Target, a bacterial Roadblock/LAMTOR2 domain-containing protein: MGRMDDACKNVVTAVEGAIACGVVDLDTGMLLGINNGAQYTQTLNEIVAAATMDMFRGPNIMRIQQMVRVHRGLPENGENYFDEVHIVSKNNFHFAKTLRGGRAVIMLVTRKSTNIGMGWAQLRAAIPSVEPLVP

Starting binder, a 92-residue miniprotein: GPSKEALRPLFSIMHLPHSIFGDVEKVVLKLPIDGVAVYLVLVPDEDDPDNPSLYVVPDDDFNFDFDIDDDDPNVVEIDEDLFEFFRELLDN

Computed backbone of the complex, before any changes:
Amino acid sequence: MGRMDDACKNVVTAVEGAIACGVVDLDTGMLLGINNGAQYTQTLNEIVAAATMDMFRGPNIMRIQQMVRVHRGLPENGENYFDEVHIVSKNNFHFAKTLRGGRAVIMLVTRKSTNIGMGWAQLRAAIPSVEPLVP
Amino acid sequence: GPSKEALRPLFSIMHLPHSIFGDVEKVVLKLPIDGVAVYLVLVPDEDDPDNPSLYVVPDDDFNFDFDIDDDDPNVVEIDEDLFEFFRELLDN
């Protein structure tokens, strides 16, 4: 079990209602670490990682970020501007936060019973442990 | 401020893949810009589900449990069918 897997496990343990936590390399789309339930397969984890990479690095998101930068009078190029993404779905909360300016992203998936503020607090608290493990 | 037409490309984020995220009810994006954050909140419209709403919220007013205030001058609501765009993108 890798050190990144341990960091993901600590997030899941710390957040009541947490289902899964993973870290995705945004340059390659590969999982750097993960902790999830037994029902998740390696194939499903890889699909989630690819979807996560597309969410932060896909052409639509890159165009959105570029348009926001231009609209705000900022340089066209730079680090990824999306810092945090929160998705509310029928059954789950999703929390995502970029690491090292968009080099990687940490993802947390929870039940809807999870307190949103605590989910963010614990995810952000994990960054000092997770960020140094990003290659 | 920006016109509604300049902001229309921002709606594409709302059509996240159902197979991964399920039925999406709200998406909140934080865009940190040189020490100031801007939050984008995308919400499906119950009365018009094909035209989700987009709200642009400054950092000072934002909470992840945020109730949308139509009187906020930084809040912009526009119509767009973004679900079809993401569905086509992900079905390739």

The site combines a strand with neighbouring helices. The binder's first strand pairs, backbone to backbone, with target residues D83 to V88, while its first helix and the following loop cover hydrophobic target residues such as I47, I61, I64 and I87. All structures and effects here come from computation, and none has been confirmed by experiment. Each mutant is compared with the parent sequence, the best design up to that point.

## Mutant 1: I13L, K30L

Binder I13, in the first helix, packs on target I61, while strand residue K30 lies against target E84. The prediction flags a possible loss of affinity, and the parent sequence stays. L13 only grazes target M55 and I61, and L30 keeps the backbone bonds but puts an uncharged group against acidic D83 and E84. Either edit could be responsible.

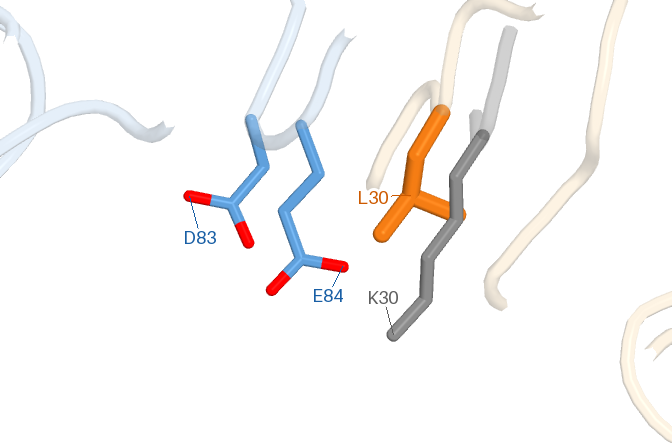
K30L beside target D83 and E84, with the old side chain gray, the new one orange and target residues blue. Only one of the repeated predictions is pictured each time, with dashes for its possible hydrogen bonds; the text counts only contacts that most of the models share.

## Mutant 2: I33M, V38Q

Binder I33 rests on target R72; V38, in the second strand, has no lasting target contact. This variant is predicted to keep the parent's affinity, and is not retained. Methionine packs on R72 as isoleucine did, and Q38 stays off the interface.

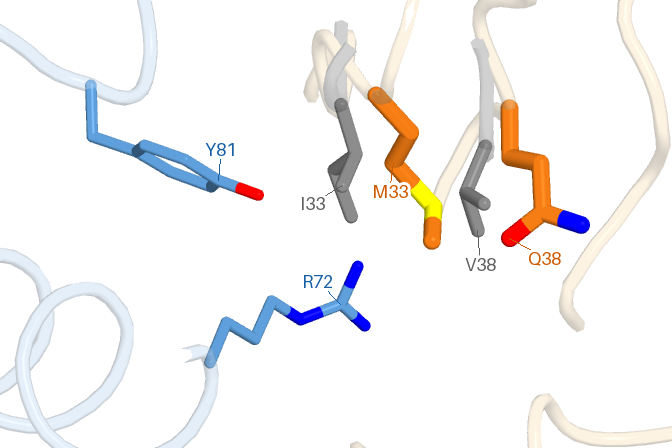
I33M and V38Q with target R72 and Y81, the old binder overlaid on the new pose.

## Mutant 3: D50N

Binder D50 lies in a loop with no steady hold on the target. Given D50N, the model expects unaltered binding, so the parent sequence stands. Asparagine makes no contact either, suggesting that this charge matters little.

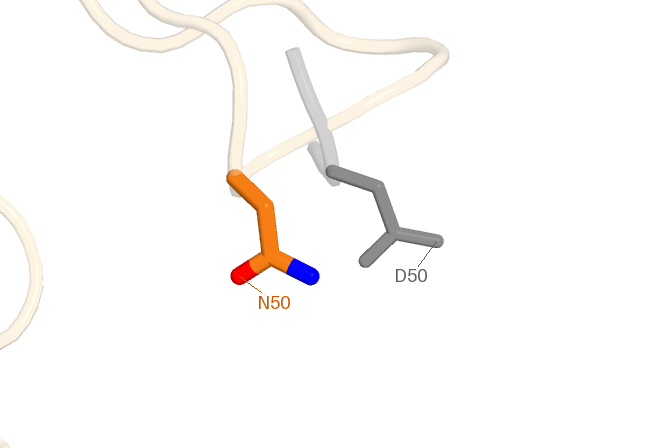
D50N, with the old binder overlaid on the new pose and no target residue near enough to draw.

## Mutant 4: E25K, V28F, L29Q

All three edits fall in the pairing strand. Binder E25 forms a salt bridge with target K112, V28 shares backbone hydrogen bonds with H86, and L29 packs on F82 and V85. What they produce is far weaker predicted binding, and they are discarded. The complex cannot be modelled reliably. Charge repulsion at 25, bulk at 28 and a polar group in the hydrophobic contact at 29 are all plausible causes.

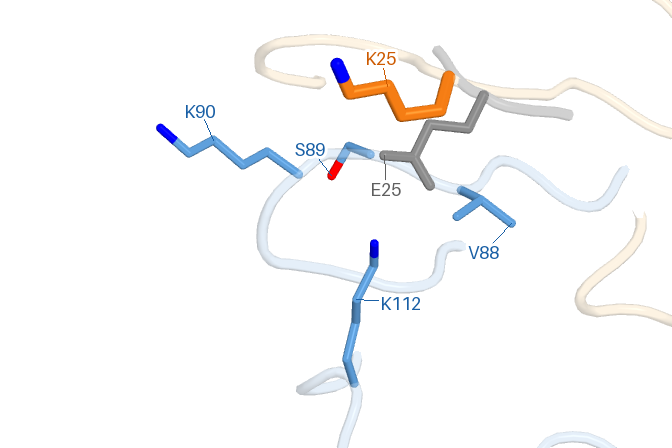
E25K with target V88, S89, K90 and K112.

## Mutant 5: E25Q

Consider binder E25 alone, with its salt bridge to target K112 and its packing on V88 and S89. Predicted affinity is neither raised nor lowered, and the parent sequence remains. Glutamine keeps the packing and hydrogen-bonds to K112, apparently an adequate substitute for the ion pair.

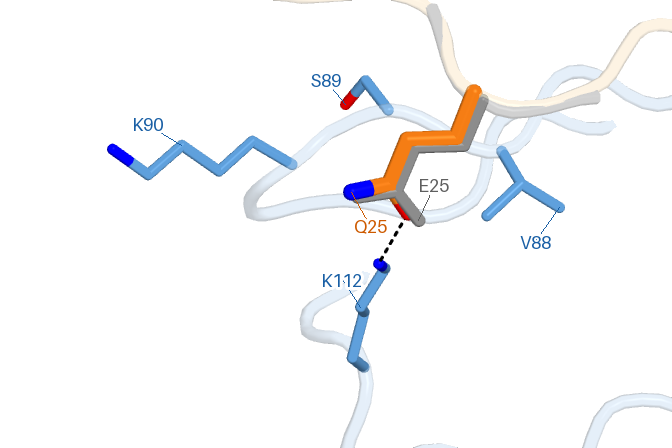
E25Q with target V88, S89, K90 and K112.

## Mutant 6: A6L, K30R, L31M

Binder A6, in the first helix, scarcely reaches target M67. In the strand, K30 lies on target E84, and L31 on Y81 and F82. The prediction flags a possible affinity gain, and this mutant becomes the parent sequence. L6 now packs on target M67, R30 forms a salt bridge with D83, and M31 extends to V68. Longer side chains seem to close gaps, though no single edit can take the credit.

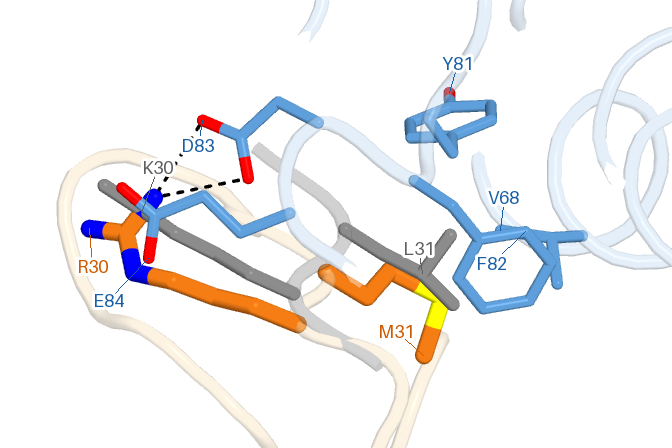
K30R and L31M with target V68, Y81, F82, D83 and E84.

## Mutant 7: S3N, P32V

Binder S3 has no steady target contact, while strand residue P32 packs on target D83. The variant is predicted to gain affinity, and both edits are carried forward. N3 remains unengaged, but V32 adds a backbone hydrogen bond with target Y81. Proline lacks an amide hydrogen, so replacing it plausibly extends the strand pairing, although P32V is not tested alone. Binder R30 also gains a salt bridge to target E84, and binder L82 and F86 settle on target V68 and I64.

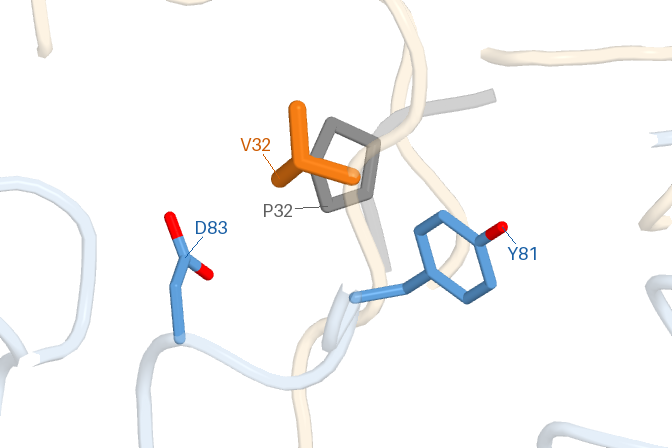
P32V with target Y81 and D83.

## Mutant 8: L10F, I13F, R30G

Binder L10 and I13 pack on target I64 and I61, and R30 bridges to D83 and E84. Given these edits, the model expects diminished binding, so the parent sequence is kept. The phenylalanines find different partners, F10 on target M55 and I61 and F13 on A51 and M55. Glycine keeps only backbone bonds, and binder contacts with target V68 and F82 are lost elsewhere. Both the missing salt bridges and the rearranged packing may contribute.

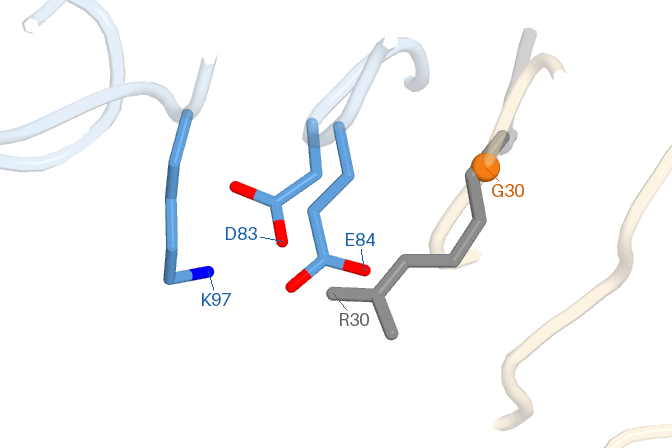
R30G with target D83, E84 and K97.

## Mutant 9: I20V, F85T

Binder loop residue I20 covers target I47 and V48; F85, in the second helix, lies on M67, V68 and H71. The result is essentially unaltered predicted binding, and neither edit is kept. V20 preserves its contacts, whereas T85 touches only H71. Binder R30 loses its bridge to target E84, and binder F86 leaves I64. The contacts do not explain why this costs so little.

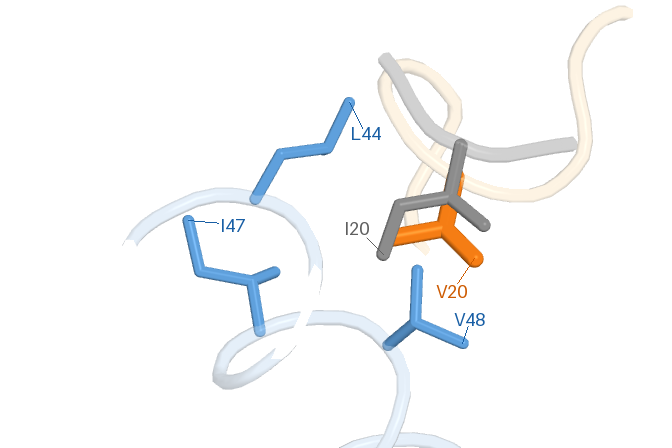
I20V with target L44, I47 and V48.

## Mutant 10: D79E

Consider binder loop residue D79, which forms a salt bridge with target R72. Predicted affinity stays level, and the parent sequence stands. The longer glutamate finds no steady partner, and binder R30 again loses its bridge to target E84. Neither ion pair appears essential.

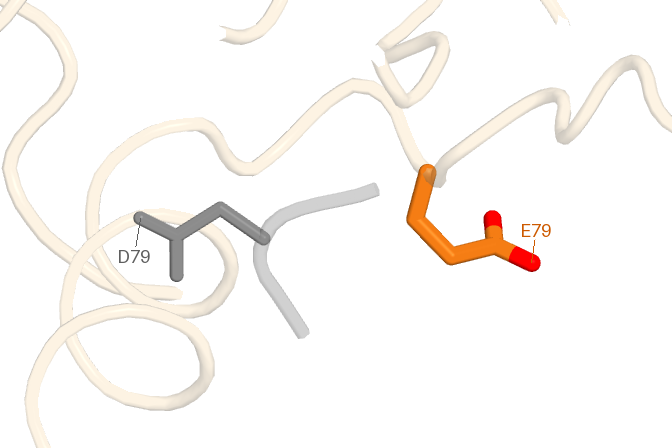
D79E, with the old binder overlaid on the new pose and no target residue within drawing range.

## Mutant 11: S19W, R30K, L40N

Binder loop residue S19 has no steady contact, R30 pairs with target D83 and E84, and L40, in the second strand, packs on F82. The prediction flags a possible affinity loss, and the edits are dropped. W19 reaches target L44 and I47, but K30 bridges only to D83 and polar N40 leaves F82. Binder helix contacts with target I64, M67 and V68 also disappear. Together these losses probably outweigh the tryptophan's packing.

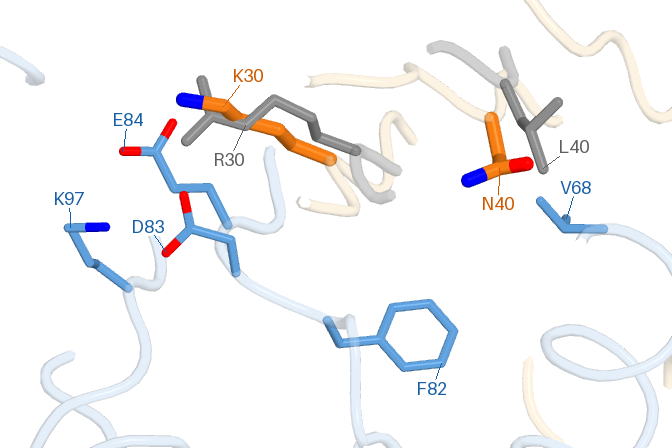
R30K and L40N with target V68, F82, D83, E84 and K97.

## Mutant 12: L6K, E25Q, D81Y

Binder L6 packs on target M67, and E25 pairs with K112. Binder D81, in the second helix, bonds to target H71 and R72. This variant is expected to match the parent's affinity, and is not adopted. K6 merely brushes M67, Q25 again hydrogen-bonds to K112, and the new tyrosine makes no steady contact. The altered interactions seem individually modest.

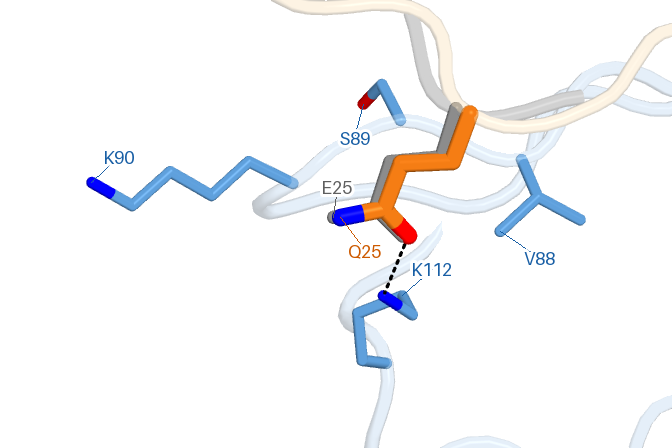
E25Q with target V88, S89, K90 and K112.

## Mutant 13: D72Y

Binder loop residue D72 forms a salt bridge with target K97 but also sits near the like-charged E84. Given D72Y, the model expects unaltered binding, leaving the parent sequence in place. Tyrosine makes no steady contact, so an attraction and a repulsion vanish together and may cancel.

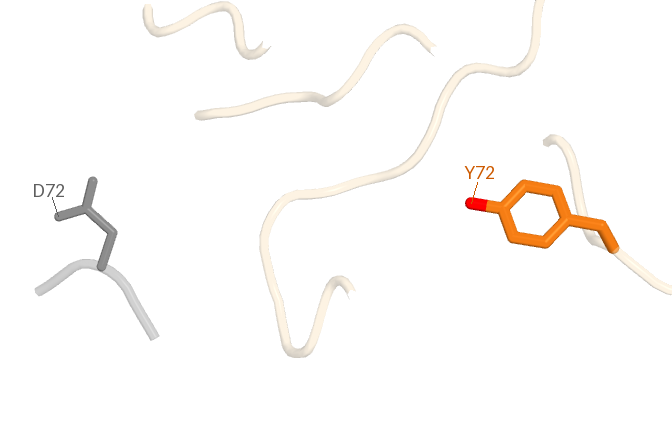
D72Y, with the old binder overlaid on the new pose and no target residue close enough to show.

## Mutant 14: D72E

This edit lengthens binder D72, near target K97 and E84, while keeping its charge. It produces no change in predicted binding, and is not retained. Glutamate disengages just as tyrosine did, suggesting that this position contributes little overall.

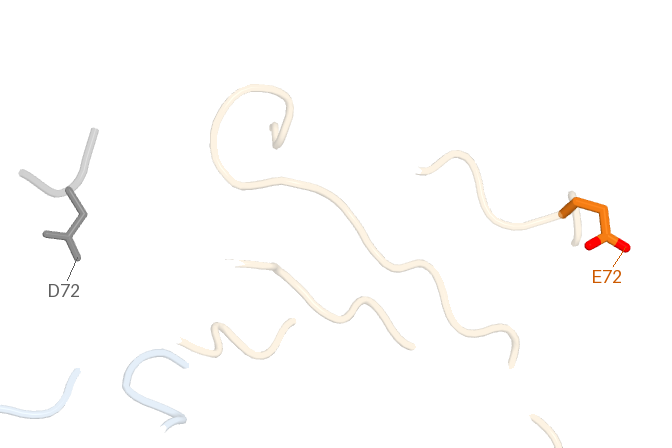
D72E, with the old binder overlaid on the new pose and no target residue close enough to show.

## Mutant 15: K26I, V28T, R30Y

Consider three binder strand residues: K26 packs on target V88, V28 pairs with the backbone of H86, and R30 bridges to D83 and E84. Predicted affinity is sharply lowered, and the parent sequence stays. The backbone bonds survive, but Y30 cannot form salt bridges and the pose shifts. Binder S12 gains a hydrogen bond to target N60, while L16, M31 and I33 lose target I87, V68 and Y81, respectively. The lost charge at 30 is a likely contributor, though the other edits cannot be excluded.

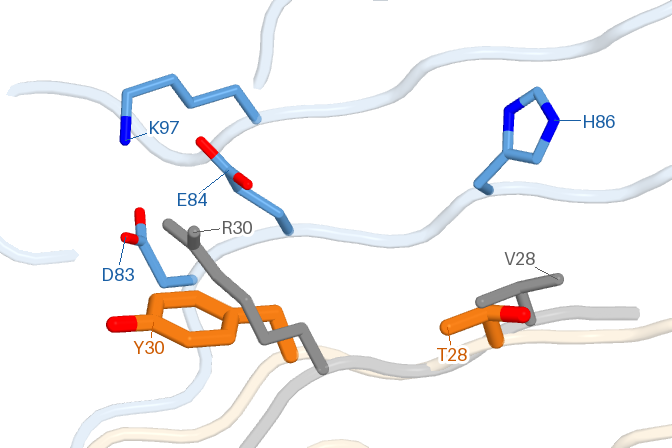
R30Y and V28T with target D83, E84, H86 and K97.

## Mutant 16: K26F

Binder K26 packs on target V88 and pairs with its backbone. The prediction flags a possible affinity gain, and the edit is kept. F26 makes the same contacts, while binder S12 engages target N60, binder D67 meets I116, and binder F85 leaves V68. An aromatic ring may cover V88 better than lysine does. Hydrophobicity is no guarantee, since isoleucine here was part of a much poorer mutant.

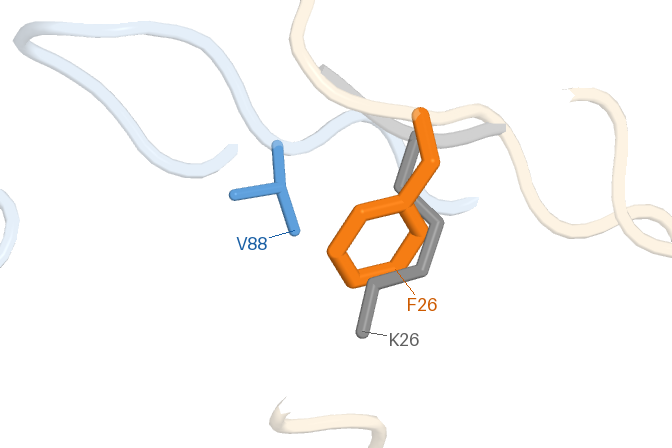
K26F with target V88.

## What the target asks of a binder

The best design carries S3N, A6L, K26F, K30R, L31M and P32V. It is predicted to bind far better than the starting binder, with a confidently modelled interface.

Final sequence: GPNKELLRPLFSIMHLPHSIFGDVEFVVLRMVIDGVAVYLVLVPDEDDPDNPSLYVVPDDDFNFDFDIDDDDPNVVEIDEDLFEFFRELLDN

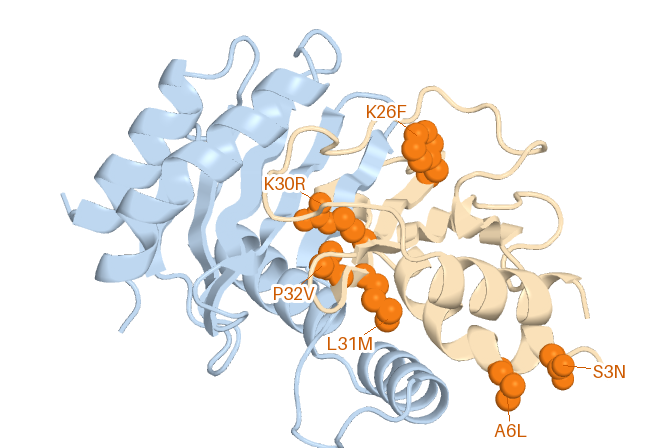
The final complex, with the target pale blue, the binder pale orange and the changed side chains as orange spheres.

The predictions favor continuous pairing between binder residues 25 to 32 and target Y81 to V88, with valine rather than proline at 32. Along this strand they favor phenylalanine at 26, hydrophobic residues at 27, 29 and 31, and arginine at 30 facing target D83 and E84. Every mutant that replaces that arginine fares worse, though always with other edits present. At 25, either glutamate or glutamine serves target K112.

Around the strand, the favored design keeps aliphatic residues at 10, 13, 16 and 20 against the target's hydrophobic surface, F21 on target I87 and H94, and L40 on target F82. Binder positions 6, 50, 72, 79, 81 and 85 appear more forgiving. The combinations to avoid, by these predictions, are those that put polar groups at 29 or 40, bulky rings at 10 and 13, or an uncharged residue at 30.